# Supplementary Note: Interface mutations in a 94-residue minibinder against the methyltransferase MraW

## Target, site and starting design

The target is MraW, a bacterial S-adenosyl-methyltransferase that modifies 16S ribosomal RNA. The chain used here may be only one domain of the protein.

Target sequence: MFQALRIAVNDEIENLKISLPLAAQLLLPGGRMLVITFHSLEDKVVKDFGRDVRSLMKAVYKKPIIPSNEEVEENNRARSAKMRVFEKI

The site combines several surfaces. Target strand residues 30 to 37 offer an edge for backbone pairing, flanked by the aliphatic side chains of Leu34, Val35 and Ile36. Target helices add a greasy patch (Leu16, Leu20, Ala23, Leu26) with polar Asn15 and Ser19 beside it, and acidic Glu12 and Glu42 lie close by. A second edge, target residues 71 to 76, is rich in glutamate. Arg32, Arg77 and Arg79 supply positive charge.

The binder is a small protein built largely of strands.

Starting design: DDDLRIRTLVIVDLNAEDVVVIVNLLSDGGFAPFALKLDLGSGSATTEDDPDGDLTVRVTATRDDPNVLDITIEVTDDDGDEILLRVLVRIDAQ

Computed backbone of the complex, before any changes:
């Protein structure tokens, strides 16, 4: 039902900075958002976002989660992937 | 010459039945993020969108294990070039 949300942005970092607050607005208390990034620059944006929204959301893990060997074997790009999990307070 | 790539995935677990997946694409044209909602009431769902006729984004999500979310993302352009990404996400580590 929910159609694709489109924001015309020429910069992938700006896409991420816009997407994170939108995802956070969708959450209900106790809901979780999982962010998977494939570059350290994107990971830094996610980390800073989590710090900026500490009053609204908590990081479920202190450190990013690295993909399993199964994920890496199925998709080579997953080797660079990091995942952070936030829970709406 | 890979102009189309997935840069980030944002997976929003709204409740036990609903998941929103936001796919941020890397492109020369600056494609907008896609947000696709999946209703997992029967344990799995597939949805797709073709917002400008040039790309098809298909997302399949399965939650057979309430603590594991299995997401497949397929992006196909008009030329038949495709990206396939499968992510297994364990979402209950407290």
């Amino acid at each position: 039902m929910f159609q694709a949300l489109r924001i015309a942005v020429n910069d992938e970092i700006e896409n991420l900075k816009i997407s994170l607050p939108l995802a956070a607005q969708l959450l209900l208390p106790g809901g979780r958002m999982l962010v998977i990034t494939f570059h350290s620059l994107e990971d830094k944006v996610v980390k800073d976002f989590g710090r900026d929204v500490r009053s609204l959301m908590k990081a479920v893990y202190k450190k990013p989660i690295i993909p399993s060997n199964e994920e890496v074997e199925e998709n080579n790009r997953a080797r660079s992937a990091k995942m952070r999990v936030f829970e709406k307070i | 010459d890979d102009d189309l790539r997935i840069r980030t995935l944002v997976i929003v677990d709204l409740n036990a039945e609903d998941v929103v997946v936001i796919v941020n694409l890397l492109s020369d044209g600056g494609f907008a993020p896609f947000a696709l909602k999946l209703d997992l009431g029967s344990g799995s769902a597939t949805t797709e969108d073709d917002p400008d006729g040039d790309l098809t984004v298909r997302v399949t999500a399965t939650r057979d294990d309430p603590n594991v979310l299995d997401i497949t993302i397929e992006v196909t352009d008009d030329d038949g070039d495709e990206i396939l990404l499968r992510v297994l996400v364990r979402i209950d580590a407290q």

In the starting model, binder strand 1 (residues 5 to 13) runs along the target's 30-to-37 strand, pairing through Leu9, Ile11 and Asp13. Binder strand 2, the loop around Phe31 and strand 7 complete the contact surface. All structures and binding outcomes in this note are predicted by computation; none has been measured at the bench.

Each mutant below is compared with the reference, meaning the best design found up to that point.

## Ala35 to Lys

Binder Ala35, on strand 3, touches target Phe2 and Leu5 in the starting design, which is the first reference. The mutation replaces this small side chain with a long, positively charged one.

Predicted binding is improved, and the mutant becomes the reference. Lys35 itself makes only marginal contact with target Leu26, the binder shifts on the target, and neighbouring binder Lys37 loses its contact with target Phe2. The contacts listed do not explain the gain.

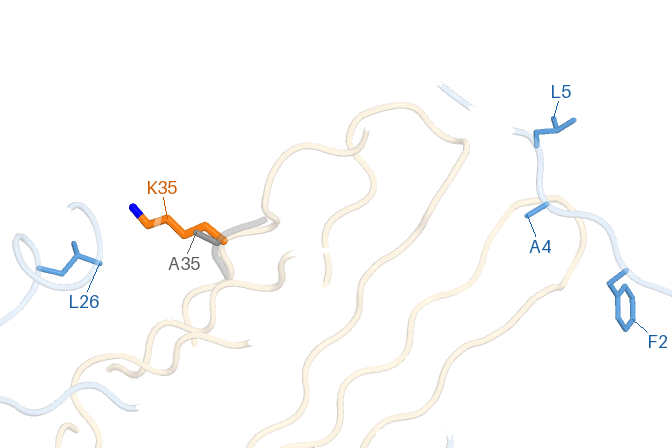
Close-up of Ala35 to Lys with target residues Phe2, Ala4, Leu5 and Leu26; the old side chain is gray, the new one orange and the target's residues blue. Here and below, any dashes link polar atoms that lie close in one sampled model; the description keeps to bonds found in a majority of the models.

## Ile83 to Val

Binder Ile83 sits on strand 7 and has no lasting contact with the target in the reference. Valine is a slightly smaller aliphatic residue.

By the score, the mutant is level with the reference, which stays in place. Val83 comes only marginally near target Asn75, although the binder's placement shifts. With two similar side chains and so little contact in either case, a neutral result is plausible.

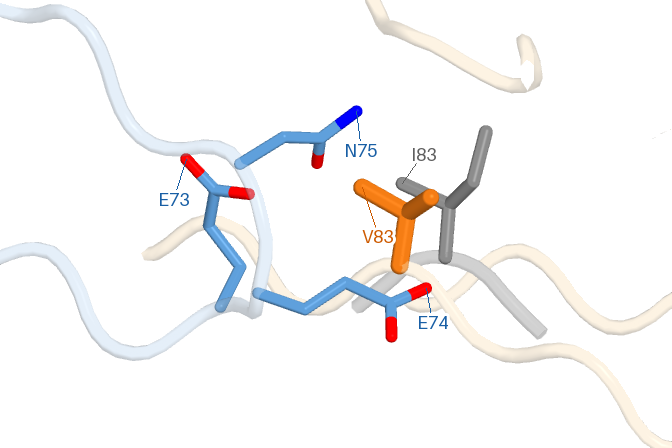
Close-up of Ile83 to Val with target residues Glu73, Glu74 and Asn75.

## Leu25 to Phe

Binder Leu25, on strand 2, has no lasting target contact. The mutation puts a large aromatic ring in its place.

The mutant is a poorer predicted binder and is set aside. The model does not place the complex with confidence, so no new contacts can be read from it, and the cause of the decline stays open.

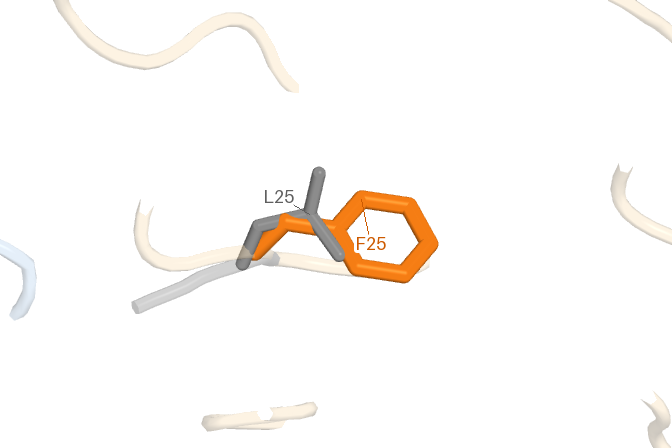
Close-up of Leu25 to Phe, with no target residue close enough to be drawn.

## Val10 to Ile

Binder Val10, in the middle of strand 1, rests against target Val35. Isoleucine keeps the branched aliphatic character and adds one carbon.

This mutant is superior by the score and becomes the reference. Ile10 keeps Val35 and also reaches target Ser19 and Leu20 on the neighbouring helix, with some shift of the whole binder. The larger side chain probably covers more of the hydrophobic surface.

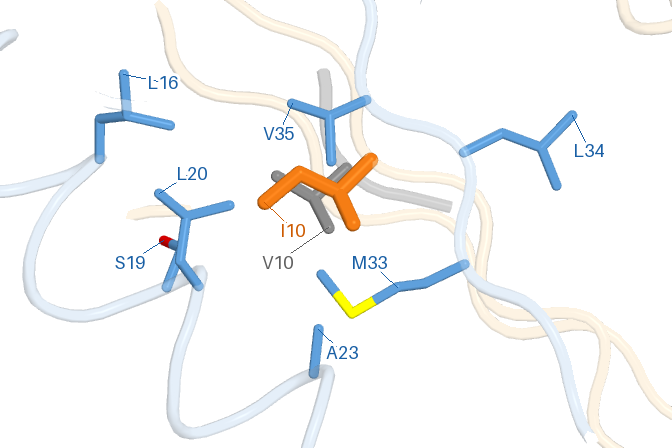
Close-up of Val10 to Ile with target residues Leu16, Ser19, Leu20, Ala23, Met33, Leu34 and Val35.

## Asp13 to Glu

Binder Asp13 closes strand 1, where its backbone pairs with the backbone of target Arg32. Glutamate carries the same charge on a longer side chain.

Predicted binding is unchanged, and the reference is retained. Glu13 keeps the backbone pairing, forms a salt bridge with Arg32 and touches target Leu34; binder Arg7 also gains backbone pairing with target Phe38. These additions bring no predicted benefit, and the contacts do not say why.

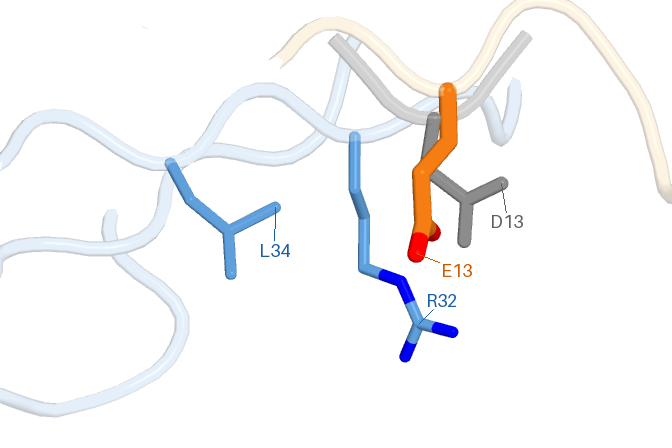
Close-up of Asp13 to Glu with target residues Arg32 and Leu34.

## Ile22 to His

Binder Ile22, on strand 2, packs against target Ala23. Histidine substitutes a polar ring for the aliphatic chain.

The mutation is predicted to be harmful and is not carried forward. His22 has no lasting target contact, and the shifted binder also loses Ile10's contact with target Ser19, Asn24's hydrogen bond to Ser19 and Phe31's backbone hydrogen bond to target Asn15. New contacts from binder Ile6, Arg7 and Phe31 do not compensate. A polar side chain is likely a weak match for this greasy patch.

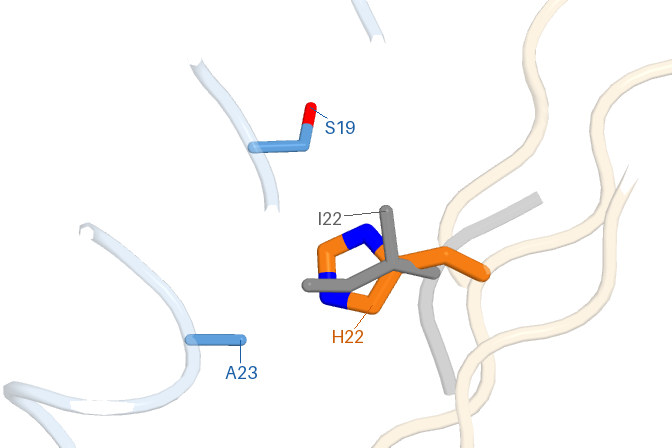
Close-up of Ile22 to His with target residues Ser19 and Ala23.

## Leu84 to Arg

Binder Leu84, on strand 7, makes slight contact with target Glu71 and Val72. The mutation brings in a long, positively charged side chain.

The mutant is more likely to bind, by the model, and becomes the reference. Arg84 lies near target Glu73 and Glu74, though only lightly in touch, while binder Leu88 now packs on Glu71. A positive charge beside an acidic stretch is the likely advantage.

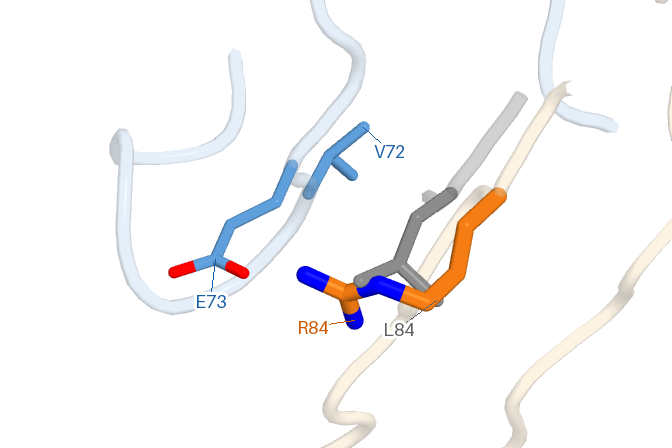
Close-up of Leu84 to Arg with target residues Val72 and Glu73.

## Arg5 to Glu

Binder Arg5, near the start of strand 1, lies against target Arg77, a pairing of like charges. The mutation reverses the binder's charge.

The change is predicted to be harmless but no better, so the reference stands. Glu5 forms a salt bridge with Arg77 and a hydrogen bond to target His39. On paper this is the better charge match, yet it earns no predicted gain, and the contacts leave that unexplained.

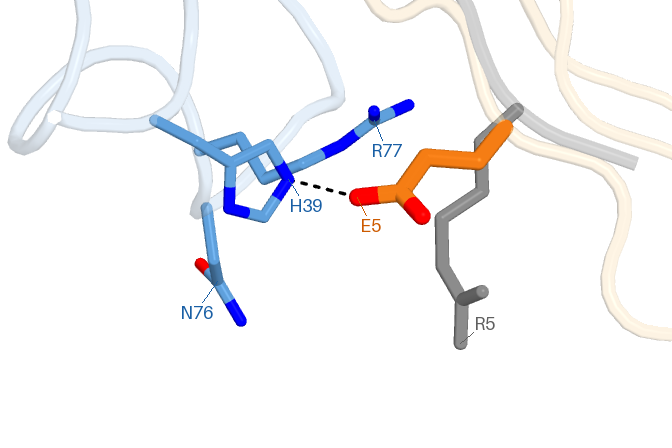
Close-up of Arg5 to Glu with target residues His39, Asn76 and Arg77.

## Asp13 to Val

In the current reference, binder Asp13 pairs through its backbone with target Arg32 and also touches target Leu27. Valine removes the negative charge.

Predicted binding is greatly reduced, and the mutation is dropped. Val13 keeps the backbone pairing but loses Leu27. As the binder shifts, Arg7 loses target His39, Thr8 loses Thr37 and Ile10 loses Leu20; Leu14 gains target Leu26. The missing negative charge near Arg32 may account for much of the loss, which fits the neutral result with glutamate.

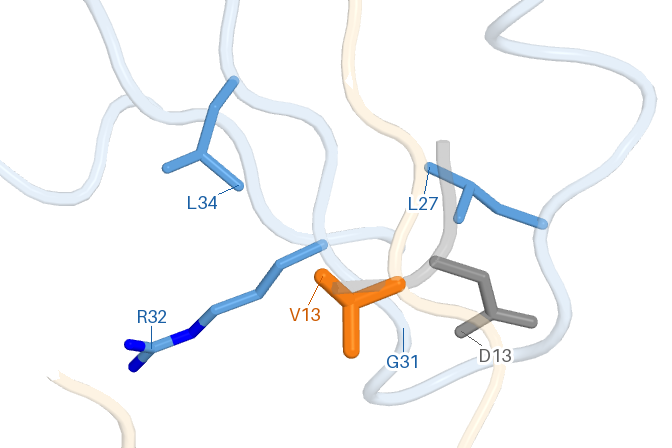
Close-up of Asp13 to Val with target residues Leu27, Gly31, Arg32 and Leu34.

## Leu85 to Ile

Binder Leu85, on strand 7, packs against target Phe38 and Glu74. Isoleucine has the same number of carbons, branched differently.

The mutant is far inferior by the score, and the reference is kept. Ile85 still touches Phe38 but not Glu74, and strand 7 loses two backbone pairings, Arg86 with target Glu73 and Leu88 with target Glu71. Since hydrophobicity barely changes, side-chain shape is the likelier cause.

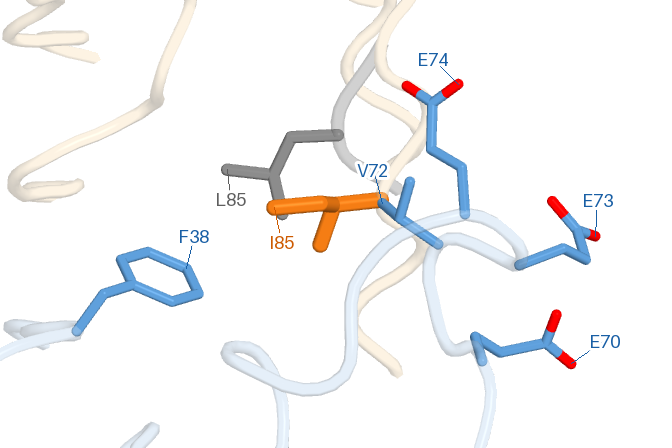
Close-up of Leu85 to Ile with target residues Phe38, Glu70, Val72, Glu73 and Glu74.

## Ser42 to Gly with Asp92 to Pro

This mutant carries two mutations, both in binder loops. Neither Ser42 nor Asp92 has a lasting target contact in the reference.

Together they make a better predicted binder, and both are carried forward. Gly42 still touches nothing on the target. Pro92 packs on target Val60 and Tyr61, and its backbone hydrogen-bonds to Arg32. Elsewhere, binder Ile6 gains a backbone hydrogen bond to target Arg79, Leu14 exchanges its Arg32 contacts for Leu26, Ile83 reaches Glu74, and Asp13 gives up Leu27. The new contacts at Pro92 suggest a contribution from a nonpolar residue there, but the two mutations are not separated, so the gain belongs to the pair.

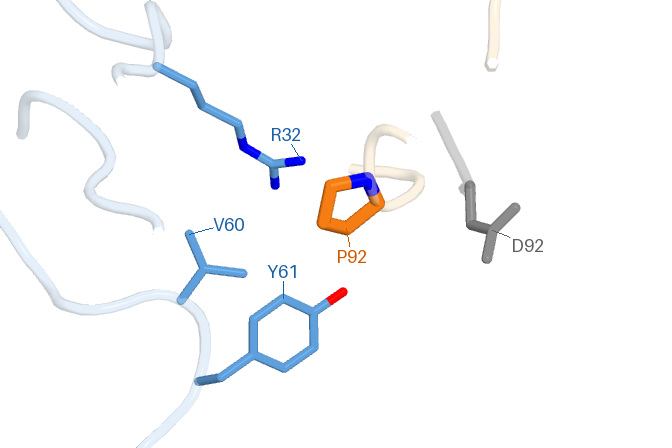
Close-up of Asp92 to Pro with target residues Arg32, Val60 and Tyr61.

## Asp13 to Val in the updated reference

The same substitution is now made in the reference containing Gly42 and Pro92. Here binder Asp13 has only its backbone pairing with target Arg32.

Again the mutation is predicted to be strongly harmful, and it is not kept. Val13 preserves the pairing. Binder Ile6 loses its backbone hydrogen bond to target Arg79, Arg7 its hydrogen bond to His39 and Ile10 its contact with Leu20, while Ile6 gains Phe38 and Phe31 gains Glu12. With the backbone link intact in both tests, loss of the acidic side chain remains the likeliest reason.

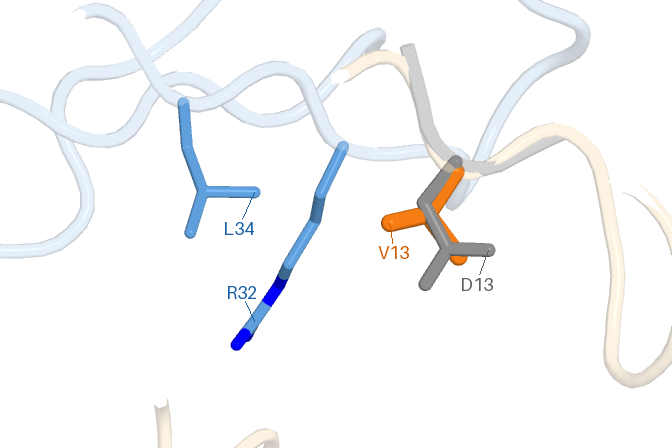
Close-up of Asp13 to Val in the updated reference, with target residues Arg32 and Leu34.

## Leu88 to Thr

Binder Leu88, on strand 7, packs on target Glu71 and pairs with its backbone. Threonine is shorter and more polar.

Predicted binding is reduced, and the reference remains. Thr88 pairs with target Ser68 instead, and Arg86 now pairs and forms a salt bridge with Glu70. Arg84 gains Val72 but loses its backbone pairing with Asn75; the hydrogen bonds from Ile6 to Arg79 and from Arg7 to His39 also disappear. The smaller, more polar side chain probably holds this edge less well.

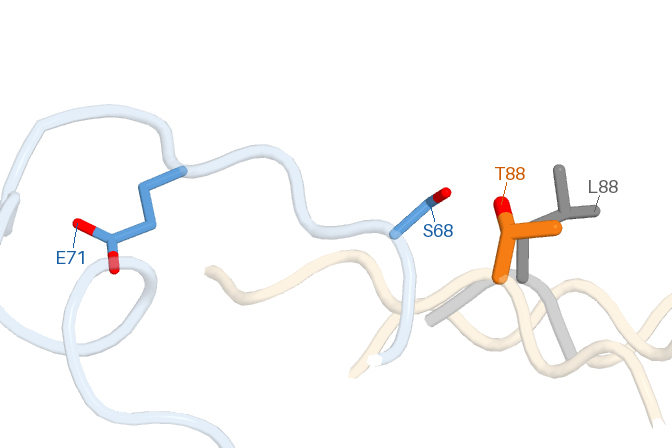
Close-up of Leu88 to Thr with target residues Ser68 and Glu71.

## Leu14 to Val

Binder Leu14, in the loop after strand 1, packs on target Leu26. Valine is one carbon shorter.

The mutant is less likely to bind, by the model, and is discarded. Val14 only grazes target Leu26 and Leu28. Backbone hydrogen bonds from binder Ile6 to Arg79 and from Arg84 to Asn75 are lost as well. The shorter side chain likely leaves Leu26 less well covered.

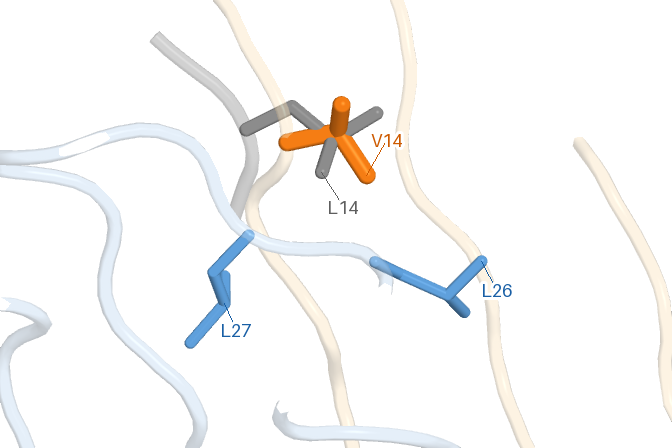
Close-up of Leu14 to Val with target residues Leu26 and Leu27.

## Ile91 to Leu

Binder Ile91, in the loop after strand 7, makes slight contact with target Arg32. The mutation swaps one aliphatic shape for another.

By the score there is no real difference, so the reference stays. Leu91 packs on target Leu34 and Val85, but binder Ile22 loses Ala23, Asn24 loses Asn15, and Phe31 trades its backbone hydrogen bond to Asn15 for packing on Glu12 and Asn15. These gains and losses may roughly cancel.

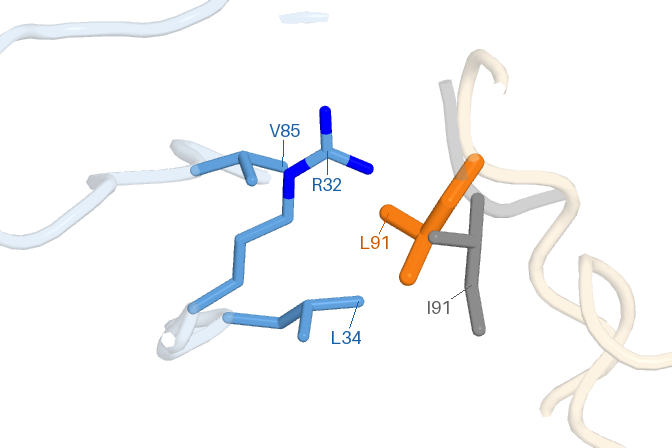
Close-up of Ile91 to Leu with target residues Arg32, Leu34 and Val85.

## Val12 to Ile

Binder Val12, on strand 1, packs on target Ala23, Leu26 and Leu27. Isoleucine adds one carbon.

The mutant is inferior by the score and goes no further. Ile12 touches the same three residues, and binder Pro92 loses target Tyr61. The added bulk gains no new partner and may fit less comfortably here.

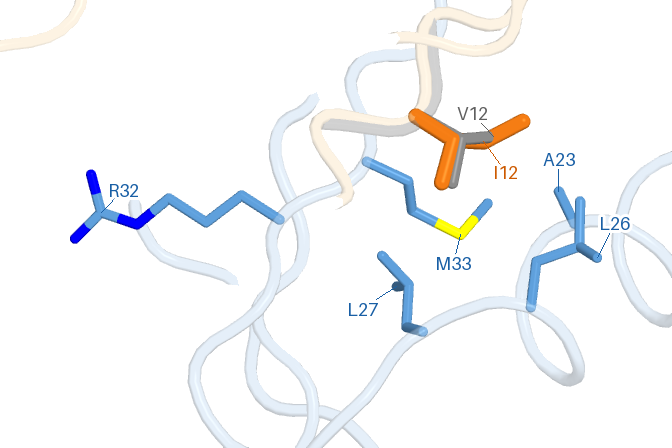
Close-up of Val12 to Ile with target residues Ala23, Leu26, Leu27, Arg32 and Met33.

## Leu85 to Phe

Binder Leu85 again packs on target Phe38 and Glu74 in the reference. This time the replacement is a bulky aromatic ring.

Predicted binding drops sharply, and leucine is retained. Phe85 keeps Phe38 and exchanges Glu74 for Val72. Binder Ile83 loses Glu74 and Arg84 loses its backbone pairing with Asn75, while Ile6 and Leu4 pick up other contacts. Isoleucine also fails in the model here, so the position appears sensitive to side-chain shape and size, not just to hydrophobicity.

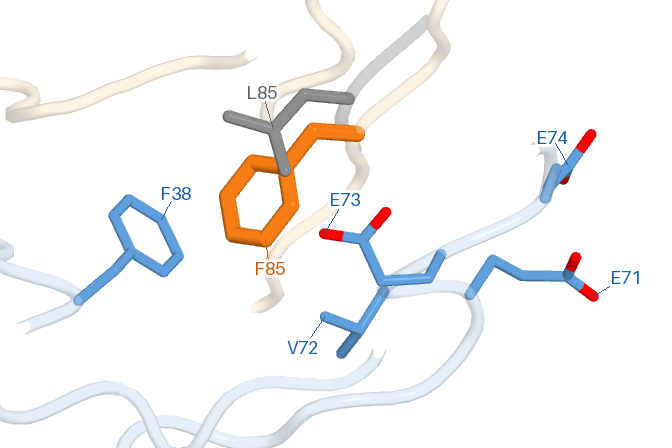
Close-up of Leu85 to Phe with target residues Phe38, Glu71, Val72, Glu73 and Glu74.

## Gln94 to Ser

Binder Gln94, the last residue, packs on target Arg32, and its side chain hydrogen-bonds to the backbone of Gly30. Serine is much shorter.

Predicted binding holds steady, and the reference does not change. Ser94 is only marginally near Arg32, and the Gly30 hydrogen bond is gone. The glutamine contacts therefore seem to add little in the model.

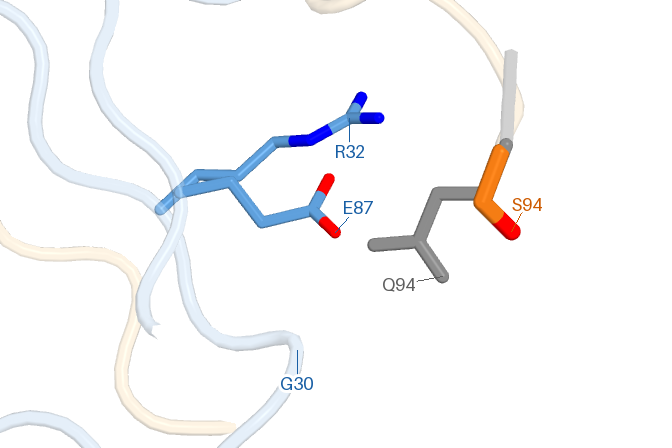
Close-up of Gln94 to Ser with target residues Gly30, Arg32 and Glu87.

## Arg7 to Asn

Binder Arg7, on strand 1, forms a salt bridge with target Glu42, packs on Glu12 and His39, and hydrogen-bonds to His39. Asparagine is short and uncharged.

The mutation is predicted to be harmful, and arginine stays. Asn7 keeps only a hydrogen bond to Glu42. Binder Ile6 loses its backbone hydrogen bond to Arg79 and Ile10 loses Leu20, while Phe31 packs on Glu12 and Asn15. Losing a positive charge between two glutamates is the probable cause.

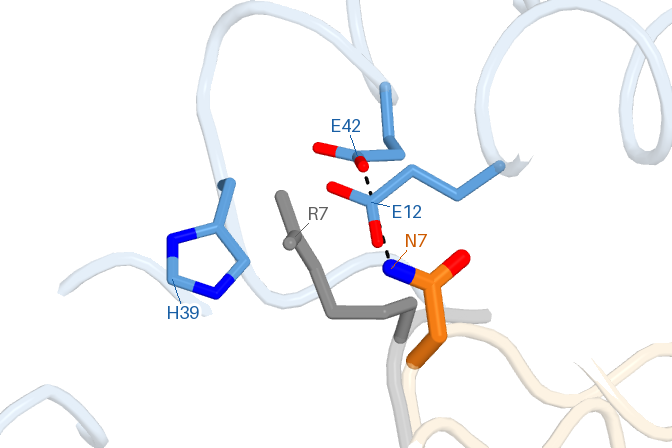
Close-up of Arg7 to Asn with target residues Glu12, His39 and Glu42.

## Final design

The best design overall carries Ile10, Lys35, Gly42, Arg84 and Pro92. It is far superior to the starting design by the score, and its interface is modelled with confidence.

Final design: DDDLRIRTLIIVDLNAEDVVVIVNLLSDGGFAPFKLKLDLGGGSATTEDDPDGDLTVRVTATRDDPNVLDITIEVTDDDGDEIRLRVLVRIPAQ

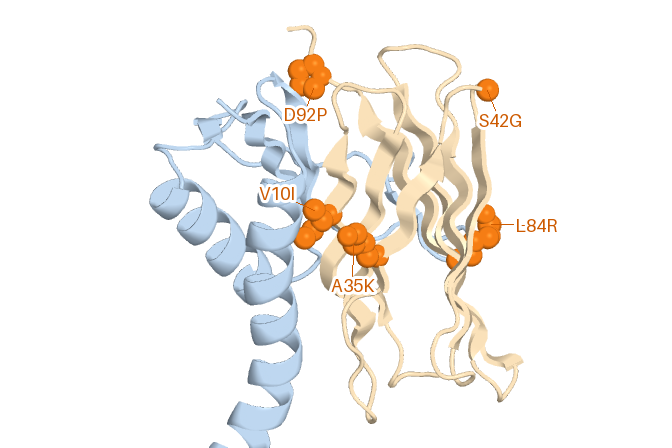
The whole final complex, with the target pale blue, the binder pale orange, and the side chains that differ from the start shown as orange spheres.

## What this target wants from a binder

The predictions favor a binder whose first strand pairs with target residues 32 to 36 while its side chains match the surfaces on either side. Position 10 favors isoleucine over valine, reaching Ser19 and Leu20, whereas position 12 favors the smaller valine against Ala23, Leu26 and Leu27. Extra bulk is thus worth adding only where it finds new surface. Leucine at 14 and isoleucine at 22 suit the same greasy region; a shorter or polar replacement is predicted to cost binding.

Charge matters at particular places. Position 7 favors arginine beside Glu12 and Glu42, and position 84 favors arginine over leucine near Glu73 and Glu74. Position 13 favors an acid near Arg32: aspartate and glutamate score alike, while valine is strongly disfavored. Yet a better charge match is no guarantee, since reversing the charge at position 5 changes nothing.

On the last strand, leucine at 85 is the most exacting choice tested, with both isoleucine and phenylalanine predicted to be much poorer. Leucine at 88 is favored over threonine against Glu71.

Some preferences are less well understood. Lysine at 35 is favored without a clear contact to explain it, and phenylalanine at 25 is disfavored for unknown reasons. Proline at 92 gains contacts with Val60 and Tyr61, but its benefit was seen only together with glycine at 42. Positions 83, 91 and 94 tolerate the single conservative or shortening changes tried, so they look like poor places to seek large predicted gains.